Engineer: One aspartate in a loop near the start of the target's chain stands out, because two arginines and a serine of the antibody all reach for it. The target is a bacterial BRCT domain-containing protein, and BRCT domains are best known from proteins that handle DNA damage. These are the sequences we start from.
Target: MKDSYLVSDIFDNLSFVFTGSLEKLKRNDAKNIVELNGGRVSSSVSKNTSFLVAGSSAGSKLKKAQELGVKVITEFDFLKMIENE
Starting antibody, HC then LC: VH: DVQLVESGGGLVQPGGSRKLSCAASGFDFEYYAMHWVRQAPEMGLEWVAYILGAGDGTYYGDTVKGRFTISRDNPKNTLFLQMTSLRSEDTAMYYCARLNNTPTTFSRGLAYWGQGTSVTVSS VL: NIMLTQSPSSLAVSAGERVTMSCKSTQSLLYSVFGKNFLAWYQQKPGQSPKLLIYWGSNRASGVPDRFTGSGSGTDFTLTINSVQPEDLAVYYCHQRRRLRTFGGGTKLEIK

Backbone model:
């Protein structure tokens, strides 16, 4: 898994929230990848959240991200960010 | 506003130990990965280690792996490098450094550097 | 491990001349999703800490004069100084962040 994904500092000072069901990644693996790249994962959305990664059946966190103007991306978008080439 | 100040260098015997510090100010320290980079006399730059903002991920260059430990005290805004089993080739100026980025931008490069602290390993 | 090879190791030129120096990587530094190369250039003047010149292969850092240009992609990168000034006396390092961290060996620029 580590060799399949980017290990860098590209997410330094960035924070992510995951919501809904992910198709490709387990939540714990997604968290670990963010942290391997210098980012943080929180359980709740705030105005300081950099990205909400929305899976299927996204709930109140998606609504809150929209209200706060937090950038919303898909799991596919997230995977493209972390692809190890 | 961003300031990084290294300390703790000096003379040390081969096989000895030394702990370097880097005092940080002017930014929210806990959110940023921190780096150590060294430069032997009249030589090029060598990346030594980096540590994630929360302190839960550490990464080392091959020449120091197993002998050096990077750590941080976020409440005190301080980065550390614990060096053990020191060798003459560890003689260098040691710099701490931070990336240039904001909460909404991907990281760019090591834009903030301290002045360095010198470690000399000699009998 | 990604290794960076810089050439030449040193050169001396007169003020006003155009200088190019090379950094070659053993693996691609291009991150295709962003279209960005994880390659930076640093300037280190005698007795000083390094200063960031170029990030993402070609972007000038704040306060860096227009005469400094970074170019290239993937595995081959070039730093160009279009009209060298006396204050450009320094060693120039490339640095990759695509996979961990690696500096090149440096190119020493002297001004005659």
């Amino acid at each position: 898994m580590k060799d399949s994904y980017l290990v860098s500092d590209i997410f330094d000072n960035l924070s992510f929230v995951f919501t809904g069901s992910l198709e490709k990644l387990k939540r714990n693996d997604a968290k670990n990848i963010v942290e391997l790249n210098g980012g943080r994962v929180s359980s709740s959305v705030s105005k300081n959240t950099s990205f909400l990664v929305a899976g299927s059946s996204a709930g109140s966190k998606l609504k809150k991200a929209q209200e706060l103007g937090v950038k919303v991306i898909t799991e596919f978008d997230f995977l493209k960010m972390i692809e190890n080439e | 506003d961003v300031q990084l100040v290294e300390s703790g260098g000096g003379l040390v015997q081969p096989g000895g130990s030394r702990k370097l510090s880097c005092a940080a100010s002017g930014f929210d320290f806990e959110y940023y990965a921190m780096h150590w980079v060294r430069q032997a006399p009249e030589m090029g730059l060598e990346w030594v280690a980096y540590i994630l903002g929360a302190g839960d991920g550490t990464y080392y260059g091959d020449t120091v792996k197993g002998r050096f430990t990077i750590s941080r005290d976020n409440p005190k805004n301080t980065l550390f490098l614990q060096m053990t089993s020191l060798r003459s080739e560890d003689t260098a100026m040691y710099y701490c450094a931070r990336l240039n980025n904001t909460p909404t931008t991907f990281s760019r490069g090591l834009a903030y550097w301290g002045q360095g602290t010198s470690v000399t390993v000699s009998s | 491990n990604i290794m960076l090879t810089q050439s030449p190791s040193s050169l001396a030129v007169s003020a006003g001349e155009r200088v190019t120096m090379s950094c070659k990587s053993t693996q691609s530094l291009l991150y295709s999703v962003f279209g960005k190369n994880f390659l930076a250039w640093y300037q280190q003047k005698p007795g000083q800490s390094p200063k960031l010149l170029i990030y993402w292969g070609s972007n000038r850092a704040s306060g860096v004069p227009d005469r400094f240009t970074g170019s290239g992609s993937g595995t081959d990168f070039t730093l160009t100084i279009n009209s060298v000034q006396p204050e450009d006396l320094a060693v120039y390092y490339c640095h990759q962040r695509r996979r961990l961290r690696t500096f090149g060996g440096g190119t020493k620029l002297e001004i005659k």

Analyst: That aspartate is target D9. LC R97 and R101 form salt bridges with it, and HC S107 hydrogen-bonds to it. Close by is a nonpolar patch, target I10, F11, L14, F51 and M81, which HC F106 covers. Numbering runs sequentially along each chain. Structures and effects alike are computed, not measured: each effect rests on how a structure prediction model scores the interface.

Engineer: Step 1 pairs HC G53W, in CDR-H2, with LC V33F, in CDR-L1. What do the old residues do?

Analyst: G53 has no steady contact with the target, while V33 rests against target K80. With both changes, predicted affinity rises, so they carry forward. W53 now covers target G38, G39 and R40 and hydrogen-bonds to the backbone of G39; F33 reaches M81 as well as K80. Larger aromatic side chains probably add contact surface, but the step doesn't separate the two.

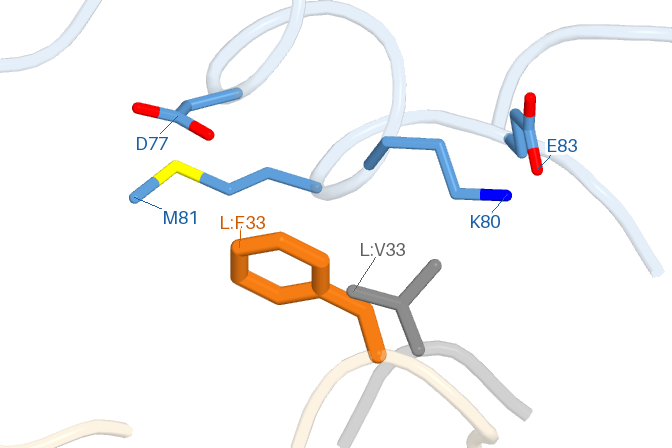
Close-up of LC V33F, with the old side chain in gray, the new one in orange and target D77, K80, M81 and E83 in blue. In every panel, a dashed line is a polar contact in that particular model; only those that persist from model to model count as bonds in the text.

Engineer: Step 2 makes four changes to the best design so far: HC Y31W and A33N in CDR-H1, and LC F34M and F38K in CDR-L1.

Analyst: Y31 lies against target R40, and A33 makes a backbone hydrogen bond to D12. F34 touches I10 and M81, and F38 touches I10. The combination is predicted to diminish binding, so it is dropped. The heavy chain actually gains: W31 adds S15, and N33 hydrogen-bonds to D12 and to the backbone of G38. On the light chain, M34 loses steady contact and K38 only grazes D9 and I10. Less nonpolar contact with I10 and M81 may be the cost, though four changes can't be untangled.

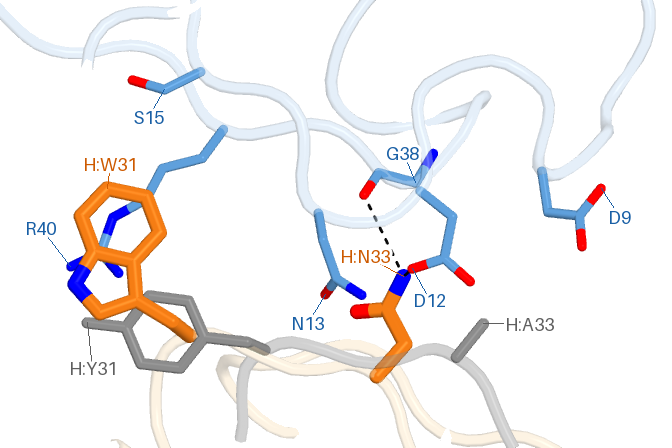
Close-up of HC Y31W and A33N, with target D9, D12, N13, S15, G38 and R40.

Engineer: Step 3 is a single change in CDR-H3, HC F106M. Does the patch accept a different nonpolar side chain?

Analyst: F106 covers target I10, F11, L14 and F51. Predicted binding is essentially unchanged, and the best design so far stays as it is. M106 makes only light contact with I10 and L14. Elsewhere, LC R98 gains a salt bridge with target E85, which may offset part of that loss.

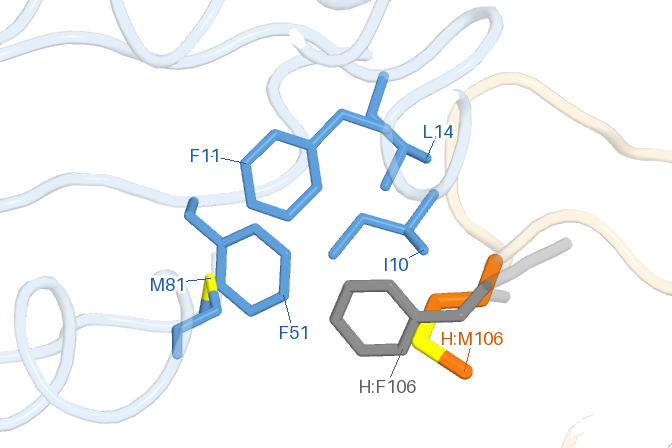
Close-up of HC F106M, with target I10, F11, L14, F51 and M81.

Engineer: Step 4 has HC Y32E in CDR-H1 and HC W53T in CDR-H2.

Analyst: Y32 packs against target N13 and hydrogen-bonds to it; W53 covers G38, G39 and R40. Together the changes are predicted to destabilize the complex strongly, and neither is kept. The model no longer places the antibody reliably, so there are no new contacts to read. One possible reason is that E32 brings negative charge close to target D12, but W53T could contribute too.

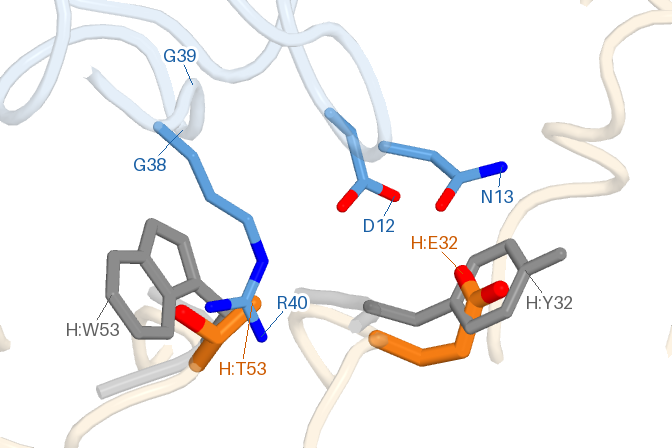
Close-up of HC W53T and Y32E, the variant laid onto the earlier design's pose, with target D12, N13, G38, G39 and R40.

Engineer: Step 5 changes HC Y50F in CDR-H2, HC T102A and F106D in CDR-H3, and LC Y31F in CDR-L1.

Analyst: Y50 has no steady contact and T102 only brushes target N13 and L14. F106 fills the nonpolar patch, and LC Y31 touches L6 and M81 while hydrogen-bonding to the backbone of M81 and E83. As a set, these changes are predicted to be harmful, and the best design so far stands. Again the modelled placement is unreliable. A charged D106 suits a nonpolar patch poorly, which is a plausible reason, but the other three changes remain unresolved.

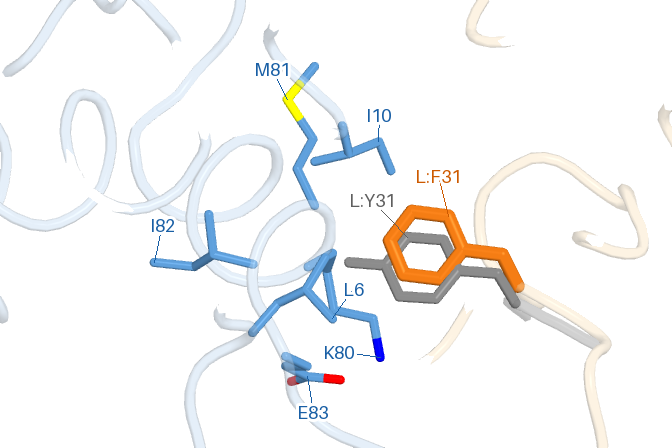
Close-up of LC Y31F, the variant laid onto the earlier design's pose, with target L6, I10, K80, M81, I82 and E83.

Engineer: Step 6 is LC R98L in CDR-L3. That removes a positive charge near target E85. What follows?

Analyst: In the best design so far, R98 makes only light contact with target L6, N84 and E85. Predicted affinity rises by a large margin, and L98 carries forward. It now sits firmly against L6, a nonpolar match that likely helps. Because this is the only change, the gain belongs to it. It comes despite LC F34 losing its contacts with I10 and M81.

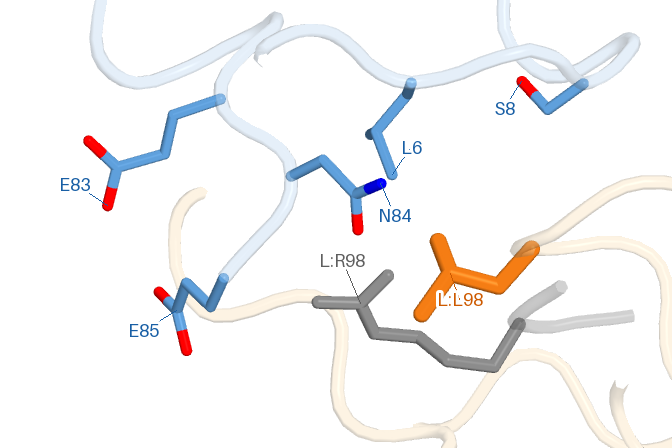
Close-up of LC R98L, with target L6, S8, E83, N84 and E85.

Engineer: Step 7 combines HC L52F and Y59Q in CDR-H2, HC L99I in CDR-H3 and LC R101K in CDR-L3.

Analyst: L52 touches target E35 and G38, Y59 covers V7 and L36, and L99 lies against D9 and D12. R101 pairs with D9 and hydrogen-bonds to the backbone of S8. Predicted binding is sharply reduced, and all four changes are dropped. The antibody settles differently: F52 moves over N13, L14, S15, G39 and R40, I99 touches N13, and Q59 and K101 make only light contacts. Losing the D9 salt bridge may be part of the cost, even though lysine keeps the positive charge.

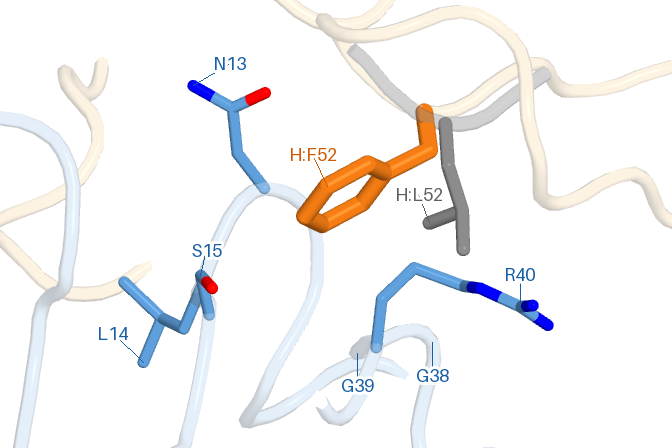
Close-up of HC L52F, the old binder laid onto the new pose, with target N13, L14, S15, G38, G39 and R40.

Engineer: Step 8 returns to HC F106M, now with L98 in place. Is the answer the same as in step 3?

Analyst: F106 now touches target F11, L14 and M81. This time the change is predicted to be severely harmful, and F106 stays. The model gives no dependable placement for M106. Methionine lacks phenylalanine's aromatic ring, but that was equally true in step 3, so the contacts don't explain why the same change now costs so much.

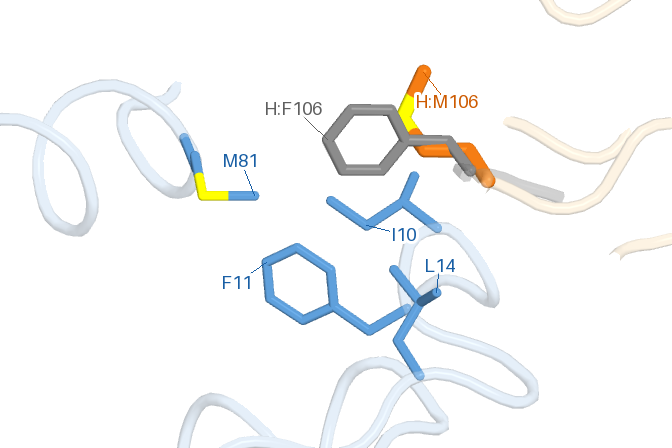
Close-up of HC F106M, with target I10, F11, L14 and M81.

Engineer: Step 9 keeps F106M and adds HC D28T in CDR-H1.

Analyst: D28 has no steady contact with the target, and F106 sits on the patch as before. The pair is predicted to destabilize the complex badly, so the best design so far is retained. The placement is unreliable once more. F106M alone gives a similarly large loss in this background, so it may account for the result; D28T can't be judged separately.

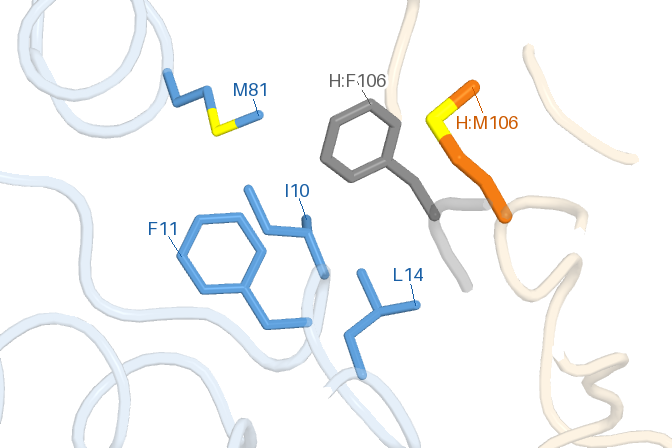
Close-up of HC F106M, the variant laid onto the earlier design's pose, with target I10, F11, L14 and M81.

Engineer: Step 10 takes HC Y31D and Y32H in CDR-H1, HC W53G in CDR-H2, and LC S32I in CDR-L1. That undoes the tryptophan from step 1.

Analyst: Y31 and W53 both rest on target R40, with W53 also hydrogen-bonding to the backbone of G39. Y32 touches N13, and LC S32 hydrogen-bonds to E85. The set is predicted to boost binding, and all four changes carry forward. D31 makes slight contact with D12 and N13, H32 keeps N13, and G53 touches nothing steadily. I32 packs against N84 and E85, with a backbone hydrogen bond to N84. That added contact may help, but no single change can claim the gain.

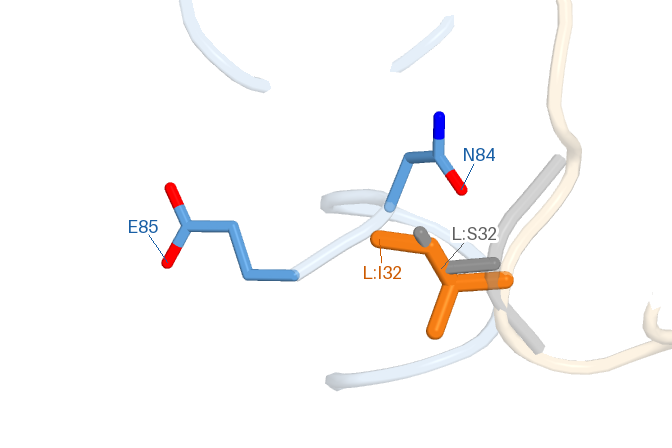
Close-up of LC S32I, with target N84 and E85.

Engineer: Step 11 puts the tryptophan back, HC G53W, alongside LC I32K.

Analyst: G53 has no steady contact; I32 lies against target N84 and E85. The pair is predicted to be harmless, with no real gain, so G53 and I32 stay. W53 touches R40 again, while K32 keeps its backbone hydrogen bond to N84 and its contact with E85. A positive lysine is compatible with that acidic neighbor.

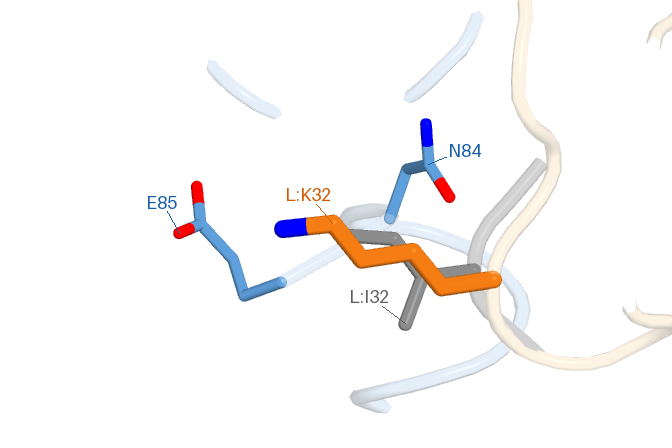
Close-up of LC I32K, with target N84 and E85.

Engineer: Step 12 goes after the D9 contacts: HC S107I in CDR-H3 and LC R97K and R101S in CDR-L3, plus LC I32K again.

Analyst: S107 hydrogen-bonds to the backbone of target D9 and pairs backbone to backbone with I10. R97 and R101 both form salt bridges with D9, and I32 sits on N84 and E85. Predicted affinity falls steeply, and nothing is kept. The antibody shifts on the target. K97 holds its salt bridge, but I107 and S101 lose steady contact and K32 only grazes N84. Uncharged S101 can't replace the arginine's salt bridge, which probably contributes.

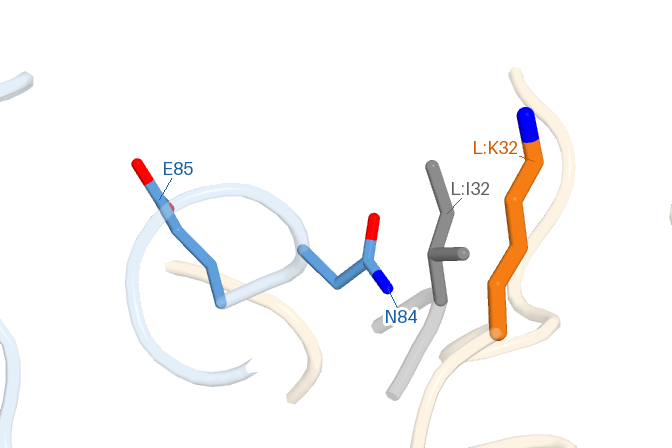
Close-up of LC I32K, with target N84 and E85.

Engineer: Step 13 has HC Y59W in CDR-H2, HC T105S and F106N in CDR-H3, and LC L30R in CDR-L1.

Analyst: Y59 covers target V7 and L36, T105 brushes L14, F106 fills the patch, and L30 makes a backbone hydrogen bond to N84. Together they are predicted to diminish binding greatly, so the best design so far holds. W59 keeps only L36, S105 stays marginal, and R30 retains the backbone bond. N106 hydrogen-bonds to the backbone of I10 but gives up the nonpolar contacts. A polar side chain there is a likely weakness, though not an isolated one.

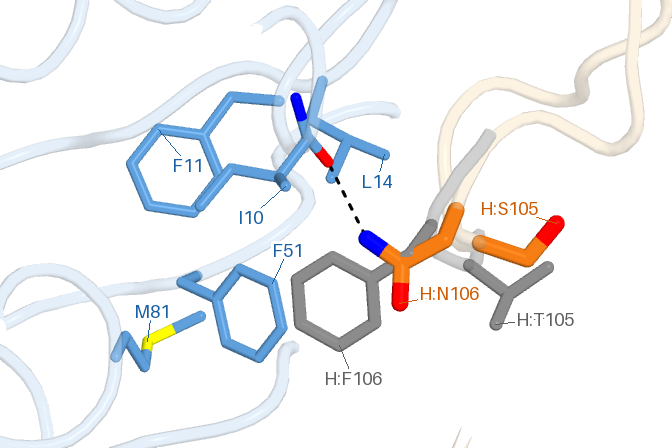
Close-up of HC F106N and T105S, with target I10, F11, L14, F51 and M81.

Engineer: Step 14 is LC F38Y in CDR-L1, one aromatic for another.

Analyst: F38 lies against target I10. Despite its modest size, the change is predicted to be very harmful, and F38 remains. Y38 still touches I10, so the local contact doesn't explain the drop. The losses appear elsewhere: HC A33 and H35 lose their hydrogen bonds to D12 and D9, and HC Y50 leaves D9. Tyrosine's added polar group may fit poorly here, but that is tentative.

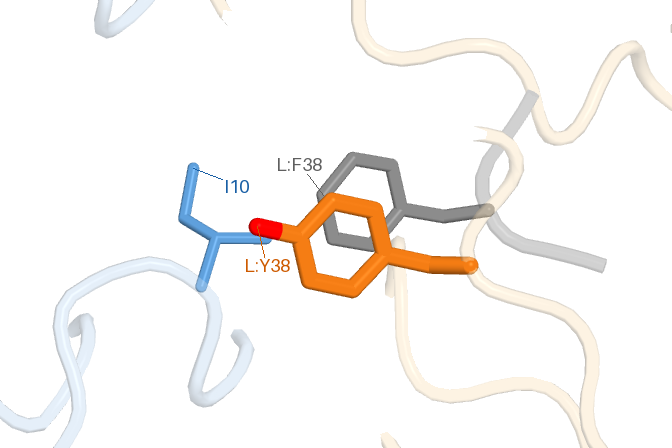
Close-up of LC F38Y, with target I10.

Engineer: Step 15 pairs HC S107I with LC I32K, leaving the arginines alone.

Analyst: S107 holds the backbone of target D9 and touches I10; I32 covers N84 and E85. Predicted binding is drastically reduced, and both changes are dropped. The model finds no reliable placement. I32K is harmless alongside G53W in step 11, so suspicion falls on S107I: isoleucine's side chain can't hydrogen-bond to D9.

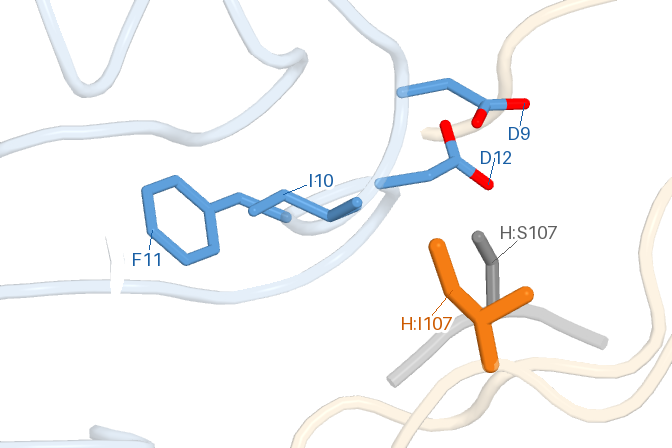
Close-up of HC S107I, with target D9, I10, F11 and D12.

Engineer: So which design stands at the end?

Analyst: The one from step 10. Against the start it carries HC Y31D and Y32H and LC S32I, V33F and R98L, and its predicted affinity is far higher.
Final antibody, HC then LC: VH: DVQLVESGGGLVQPGGSRKLSCAASGFDFEDHAMHWVRQAPEMGLEWVAYILGAGDGTYYGDTVKGRFTISRDNPKNTLFLQMTSLRSEDTAMYYCARLNNTPTTFSRGLAYWGQGTSVTVSS VL: NIMLTQSPSSLAVSAGERVTMSCKSTQSLLYIFFGKNFLAWYQQKPGQSPKLLIYWGSNRASGVPDRFTGSGSGTDFTLTINSVQPEDLAVYYCHQRLRLRTFGGGTKLEIK

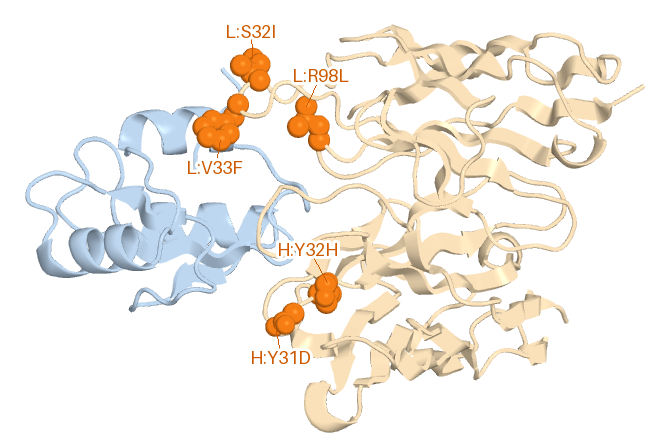
The whole final complex, target in pale blue and binder in pale orange, with side chains that differ from the start as orange spheres.

Engineer: What does this target want from a binder?

Analyst: The predictions favor meeting target D9 with arginines at LC 97 and 101 and a small, hydrogen-bonding serine at HC 107. Lysine or serine at LC 101 appears only in losing groups, and so does isoleucine at HC 107.

The nonpolar patch favors phenylalanine at HC 106. Methionine there is neutral in one background and very costly in another, while aspartate and asparagine occur only in losing combinations. LC 38 also favors phenylalanine, since tyrosine alone is costly. At LC 98, leucine against target L6 has the clearest support, as a single change with a large predicted gain.

Other positions are less settled. Phenylalanine at LC 33 and isoleucine at LC 32 arrive in improving groups, and lysine at LC 32 can be tolerated. HC 59 is best left as tyrosine, whose replacements appear only in losing sets. HC 53 seems to need no particular side chain.

Avoid polar or charged groups in the nonpolar patch, and be wary of new acids near target D9, D12 and E85. That last caution is soft: E32 on HC falls in a losing pair, yet D31 on HC sits within the final design.